Biochemist: A tryptophan sits in the middle of this site, on a helix that also carries leucine, lysine and arginine. The target is an SCP2 domain-containing protein from Actinomadura, and the design is a 63-residue minibinder.

Target sequence: MSAAVSDAHHLTGDLLDRAIVLLEADPQRDRWRSARIGLSETPGPDLLLVVDRGTVRRAGDGQDGADLKQIRIVGTADEWKPILAGLHGGLHRAWRYHLLRFEGDSVALLDLWKTIWRLGDALADAYRRN

Starting binder: SRSEREAKILSELYEETDPIFDEMDRELAKAGGDKEAREKILDKFDKKIEPVIEKYKRKLLEI

Modelled complex:
Amino acid sequence: MSAAVSDAHHLTGDLLDRAIVLLEADPQRDRWRSARIGLSETPGPDLLLVVDRGTVRRAGDGQDGADLKQIRIVGTADEWKPILAGLHGGLHRAWRYHLLRFEGDSVALLDLWKTIWRLGDALADAYRRN
Amino acid sequence: SRSEREAKILSELYEETDPIFDEMDRELAKAGGDKEAREKILDKFDKKIEPVIEKYKRKLLEI
Repeated sequence: MSAAVSDAHHLTGDLLDRAIVLLEADPQRDRWRSARIGLSETPGPDLLLVVDRGTVRRAGDGQDGADLKQIRIVGTADEWKPILAGLHGGLHRAWRYHLLRFEGDSVALLDLWKTIWRLGDALADAYRRN
Repeated sequence: SRSEREAKILSELYEETDPIFDEMDRELAKAGGDKEAREKILDKFDKKIEPVIEKYKRKLLEI
């Protein structure tokens, strides 16, 4: 068993890629509001997700999705772990109870509540499956 | 201040939506892994939540 397990990097690019597969399989994805979403497990670089007119993908570069509404969801590894493990009812509760920091325009955040719920559900499902 | 007015509006939103989300979470728990039932529950609660969200969006735009 490697020391990497004890380093607590829970919000990984691989995890997000697996969550994207689940989101792309969702038959309701055309209803989701478009956004560029930063996911930050500090310290470390952001992972960037683009939801755009029914597609869901990692951002290709810093310009990808730059014209969309932008939000950022920020936490430490200790804060992300229980959310990913499903212990607090997902990202919509993390927002309400301030378990993670949600950065961005408040109107944009309100427009995105379904997208945030779906993202949290897919992340937890991906995390549970390895 | 503007940030204080924003925080108050969001606090009121949370108080109004918390019981709706709690009810949704209870229904989702009953549905378990039934994906079709989960989607119907989410659609049902979207209709309950949307008018509240729109009310508070308007309030936020007015500060």

How do they meet?

Structural biologist: Two binder helices lie against the site. Binder Phe21, Ile49 and Ile53 gather around that tryptophan, target Trp113, while acidic binder side chains pair with target Arg93, Arg96, Lys114 and Arg118. Nothing here comes from an assay: the structures and all effects on binding are a model's predictions.

Biochemist: Each variant makes its swaps in the best design so far. What does K57I do?

Structural biologist: It is predicted to stabilize the complex, and it is kept. On the binder's second helix, Lys57 forms a salt bridge with target Asp111 but lies near the like charge of target Arg33. Isoleucine gives up the bridge while still touching target Leu110 and Asp111. Less repulsion and a nonpolar neighbor for that leucine probably outweigh the loss.

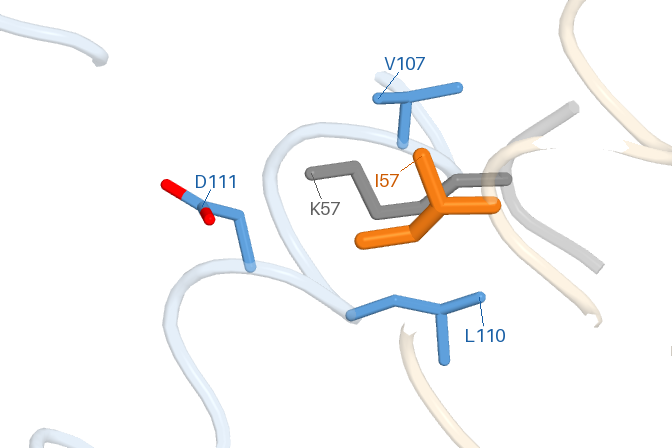
K57I beside target Val107, Leu110 and Asp111, with the old side chain gray, the new one orange and target residues blue. In every panel, a dashed line is a polar contact in that particular model; a bond that most other predictions lack is treated as absent in the text.

Biochemist: What about L28I, I49Y and L61F together?

Structural biologist: The modelled interaction gets much weaker. Binder Tyr49 reaches target Trp117 as well as Trp113, and Phe61 stays against target Val107, but Ile28 loses the leucine's contact with Trp117. The salt bridge from binder Asp22 to target Arg93 also goes. No single swap can take the blame.

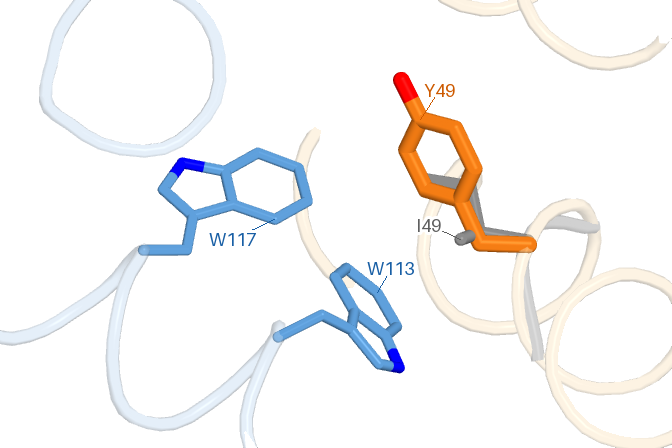
I49Y with target Trp113 and Trp117.

Biochemist: And L13F, D43Y and L60N?

Structural biologist: That variant underperforms badly in silico. Binder Phe13 adds contact with target Trp113, but Tyr43 trades a salt bridge to target Arg31 for contact with target Gln28. Binder Asn60 keeps target Val107 and lets go of Ser106 and Leu110. Losing both a charge pair and nonpolar cover may contribute.

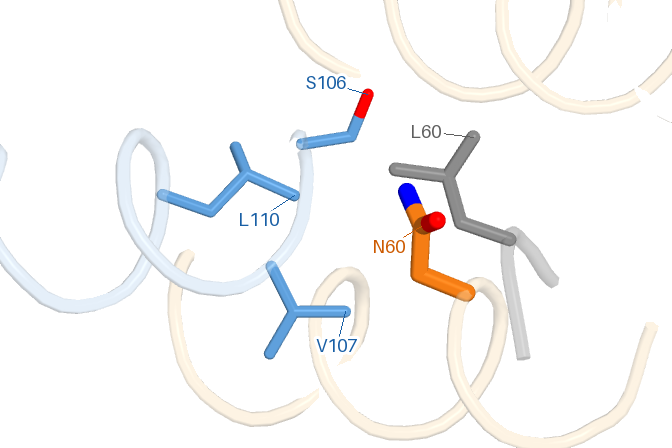
L60N with target Ser106, Val107 and Leu110.

Biochemist: How does D22W fare on the first helix?

Structural biologist: It is expected to reduce affinity. Binder Asp22 pairs its charge with target Arg93, whereas tryptophan leans against that arginine and hydrogen-bonds to target Tyr97. The new contacts apparently cannot replace the salt bridge.

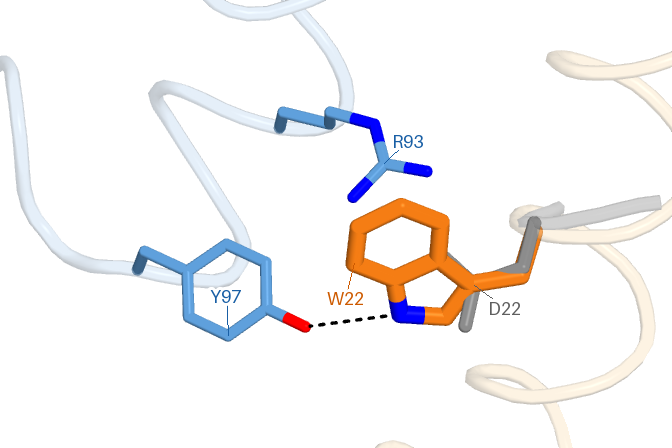
D22W with target Arg93 and Tyr97.

Biochemist: What happens with Y14F, on the same helix?

Structural biologist: The modelled interaction gets stronger, making this the best design so far. Binder Tyr14 rests against target Arg96, and phenylalanine also reaches target Trp95. Binder Leu10 now meets target Trp95 and Ser106, and binder Asp18 gains a salt bridge to target Arg93. Removing the hydroxyl probably lets the ring settle better against nonpolar surface.

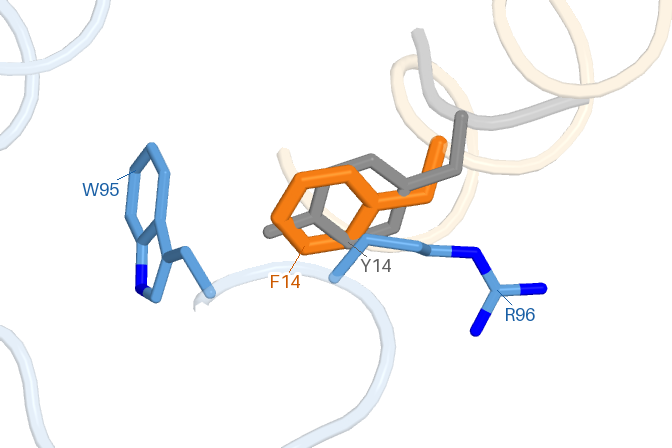
Y14F with target Trp95 and Arg96.

Biochemist: And E50Q, on the second helix?

Structural biologist: Predicted affinity is about the same, so the swap is not kept. Glutamine preserves binder Glu50's hydrogen bond to target Trp113, but loses its close fit against that ring and its salt bridge to target Lys114. This charge seems dispensable.

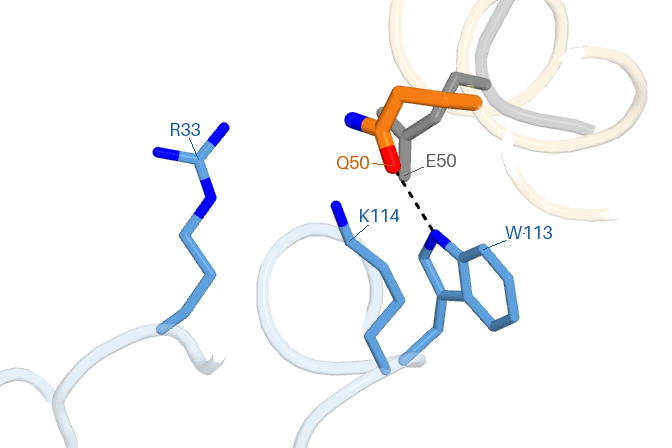
E50Q with target Arg33, Trp113 and Lys114.

Biochemist: What comes of L28I, I49W and I57M?

Structural biologist: Together they are predicted to destabilize the complex greatly. Binder Ile28 again loses target Trp117, Trp49 finds no partner beyond target Trp113, and Met57 lacks the contact with target Val107 that Ile57 makes by now. Both variants combining L28I with an aromatic at 49 do very poorly, but those effects cannot be separated.

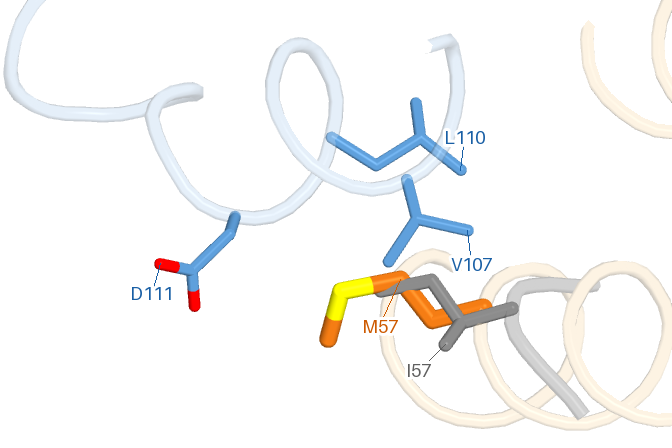
I57M with target Val107, Leu110 and Asp111.

Biochemist: How about F14Y, D25V and L28H?

Structural biologist: This variant underperforms in silico. Restoring binder Tyr14 loses target Trp95, consistent with the earlier single swap. Binder Val25 touches target Trp117 but gives up aspartate's hydrogen bond to target His92 and salt bridge to Arg93. Binder His28 keeps target Trp117 and adds His88, which apparently does not compensate.

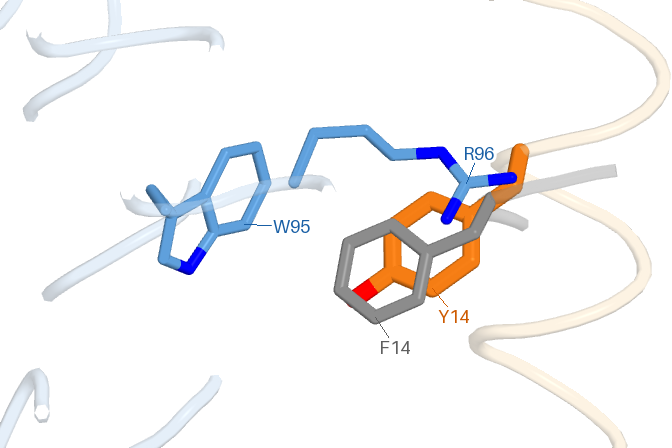
F14Y with target Trp95 and Arg96.

Biochemist: What does E50P do?

Structural biologist: It weakens the modelled interaction. Proline still touches target Trp113, without the hydrogen bond to it or the salt bridge to target Lys114. Glutamine loses that bridge harmlessly, so the likelier causes are the missing hydrogen bond or proline's tendency to distort a helix. Binder Glu39 also parts from target Arg118.

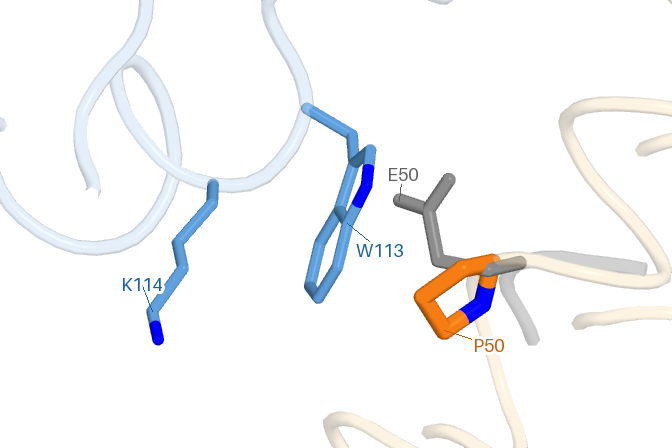
E50P with target Trp113 and Lys114.

Biochemist: And L10V, F21W and L42K?

Structural biologist: The combination is expected to enhance affinity, and all three swaps carry forward. Binder Trp21 keeps phenylalanine's contacts with target His92, Arg93 and Trp113 and extends to Trp117. Binder Lys42 stays against target Trp117, adds Arg118, and takes over from binder Arg38 in pairing with target Asp121. Binder Val10 keeps target Trp95 but loses Ser106. The broader ring may help, as may lysine's long stem and charged tip, but no swap is isolated here.

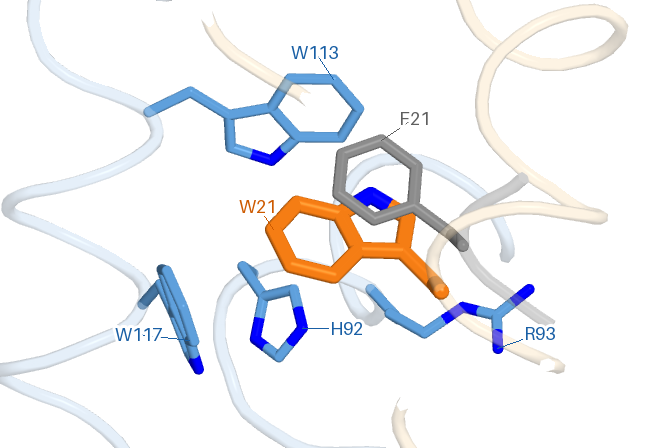
F21W with target His92, Arg93, Trp113 and Trp117.

Biochemist: From that design, what does D46E do on the second helix?

Structural biologist: It performs about the same in silico, so aspartate stays. Binder Asp46 touches target Trp117 and forms a salt bridge with Lys114. Glutamate keeps both and also reaches target Arg31, Trp113 and Arg118. Losses elsewhere, including binder Glu6's hydrogen bond to target Ser106, may offset the gains.

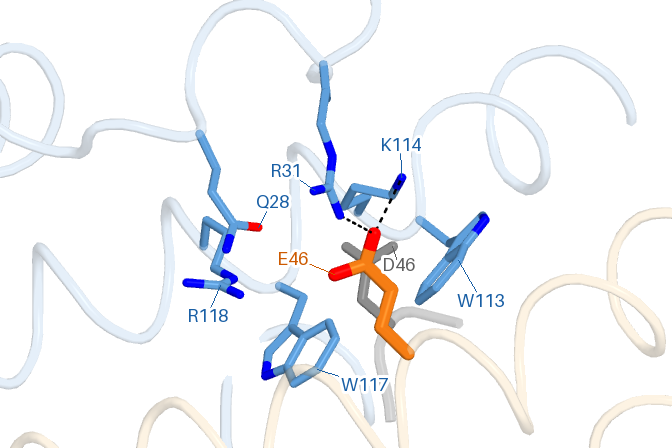
D46E with target Gln28, Arg31, Trp113, Lys114, Trp117 and Arg118.

Biochemist: And D46K?

Structural biologist: That swap is predicted to destabilize the complex. Lysine hydrogen-bonds to target Gln28 and lies along target Trp113, Lys114 and Trp117, but the salt bridge is gone. A positive charge probably sits poorly in this basic patch.

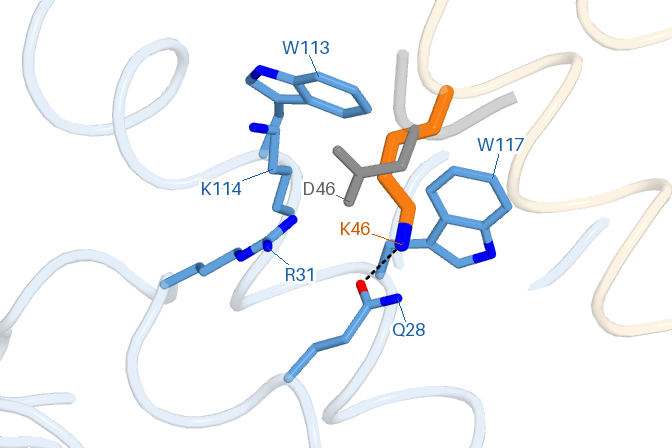
D46K with target Gln28, Arg31, Trp113, Lys114 and Trp117.

Biochemist: What about L60I, near the binder's C-terminus?

Structural biologist: The modelled interaction holds about steady, and leucine stays. Isoleucine retains target Val107 but loses Ser106 and Leu110. Binder Leu13, Phe14 and Thr17 also come away from target Trp113. The contacts do not explain why this costs so little, though new ones from binder Ile49 and Glu50 to that tryptophan may compensate.

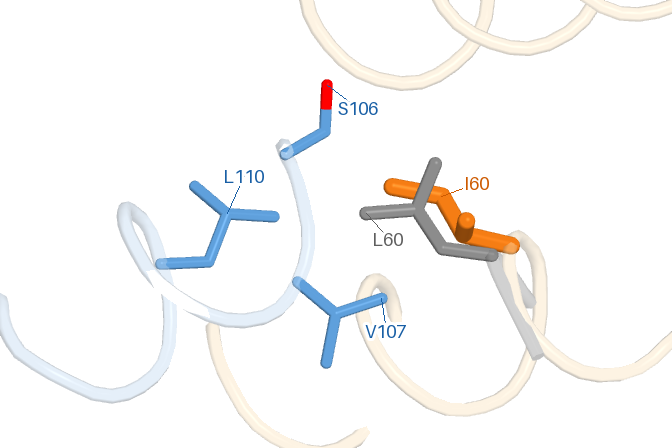
L60I with target Ser106, Val107 and Leu110.

Biochemist: How do W21F, M24A and D46E fare together?

Structural biologist: They underperform in silico. Binder Phe21 holds target His92 and Trp117 but loses Arg93 and Trp113. Binder Ala24 still touches target Trp117, and Glu46 pairs with target Arg118 in place of Lys114. Since D46E alone is neutral, suspicion falls on the smaller side chains at 21 and 24.

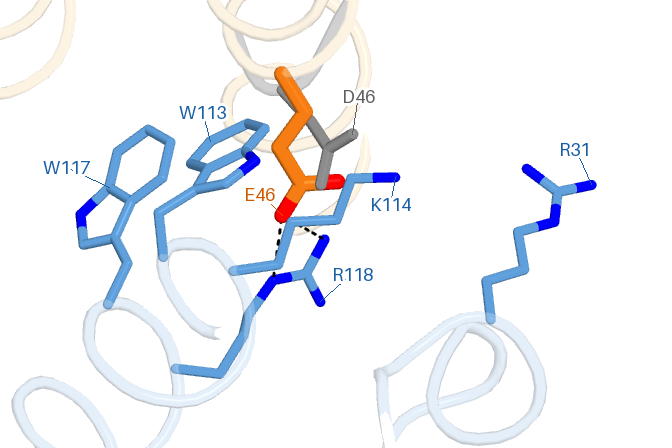
D46E with target Arg31, Trp113, Lys114, Trp117 and Arg118.

Biochemist: What does D46I do?

Structural biologist: It is expected to reduce affinity. Isoleucine nestles against target Trp113 and Trp117 but loses Lys114. With glutamate tolerated and both lysine and isoleucine falling behind, binder position 46 appears to need a negative charge.

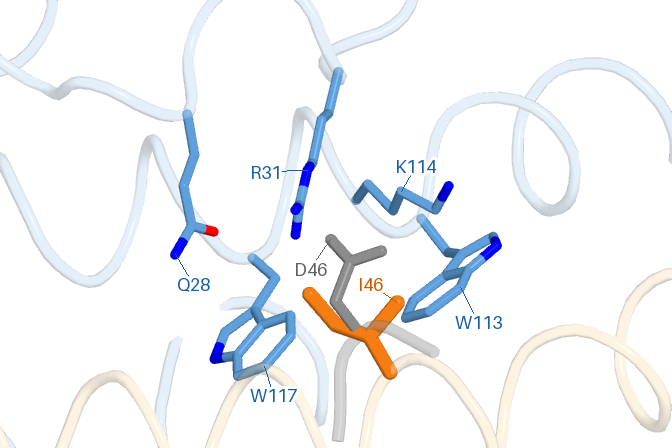
D46I with target Gln28, Arg31, Trp113, Lys114 and Trp117.

Biochemist: And V10Q, D46I and I53L?

Structural biologist: The modelled interaction gets far weaker. Binder Gln10 only grazes target Trp95, Ile46 cannot form the salt bridge to target Lys114, and Leu53 keeps target Trp113 while losing Leu110 and Lys114. The drop exceeds that of D46I alone, suggesting that one or both of the other swaps add harm.

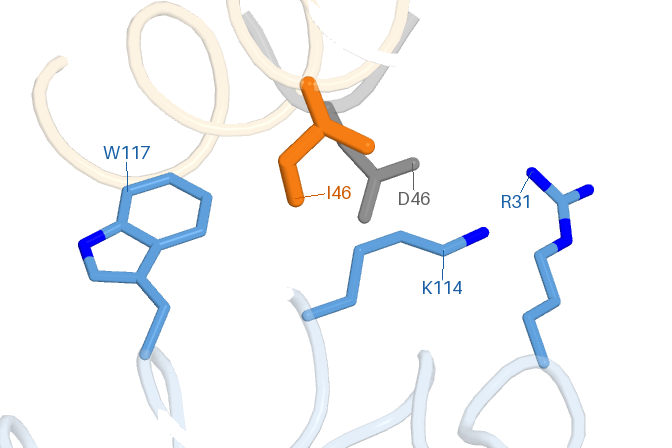
D46I with target Arg31, Lys114 and Trp117.

Biochemist: What about M24L, E50D and L61I?

Structural biologist: Expected affinity hardly moves, and none is kept. Binder Leu24 covers target Trp117 as methionine does, Asp50 preserves the salt bridge to target Lys114, and Ile61 now just brushes target Val107. Each swap retains its chemical character, which may explain the tolerance.

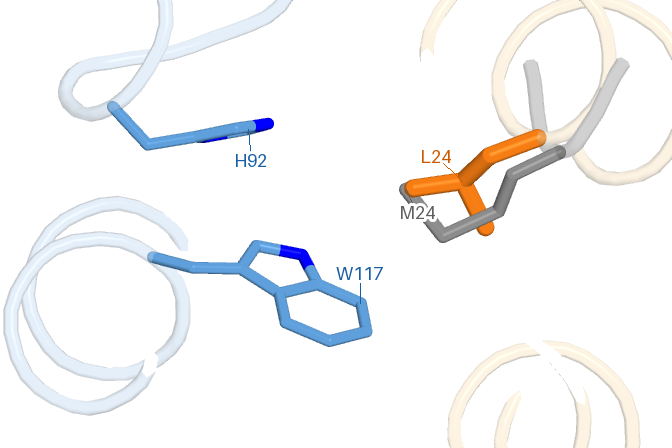
M24L with target His92 and Trp117.

Biochemist: And E54N?

Structural biologist: It makes no real difference in silico and is not adopted. Neither glutamate nor asparagine at this second-helix position has a lasting contact with the target, which is probably why.

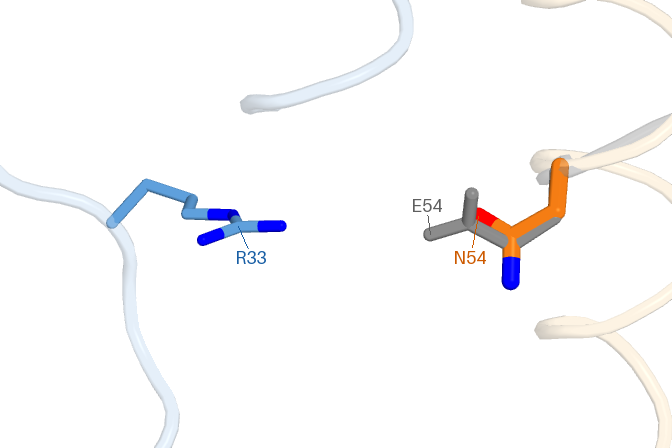
E54N with target Arg33.

Biochemist: Which design is best overall?

Structural biologist: The one carrying K57I, Y14F, L10V, F21W and L42K. It far outperforms the starting binder in silico, and its interface is predicted with confidence.

Final binder: SRSEREAKIVSELFEETDPIWDEMDRELAKAGGDKEAREKIKDKFDKKIEPVIEKYIRKLLEI

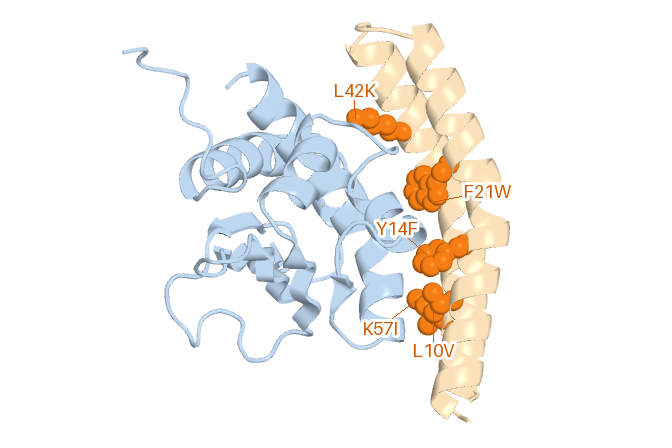
The whole final complex, with the target pale blue, the binder pale orange and side chains that differ from the start as orange spheres.

Biochemist: So what does this target want from a binder?

Structural biologist: The predictions favor nonpolar cover for its tryptophans and Leu110, bordered by acids facing its basic residues. On the binder's first helix, that means phenylalanine rather than tyrosine at 14, against target Trp95 and Arg96. They also favor binder Trp21, spanning target Trp113 and Trp117, and binder Lys42, pairing with target Asp121, though these succeed as a set with Val10. On the second helix, binder Ile53, Ile57 and Leu60 surround target Leu110, with isoleucine preferred to lysine at 57.

Among the acids, the clearest predicted needs are binder Asp22 for target Arg93, and aspartate or glutamate at 46 for the patch around target Lys114. Binder Asp18 and Asp25 also form salt bridges, while the charges at 50 and 54 appear optional.

The predictions argue against proline at 50, against lysine or isoleucine at 46, and against trading Asp22 for a bulky ring. Aromatics at 49 combined with L28I, and polar side chains at 10 or 60, also look unfavorable, although that evidence comes only from variants with several swaps.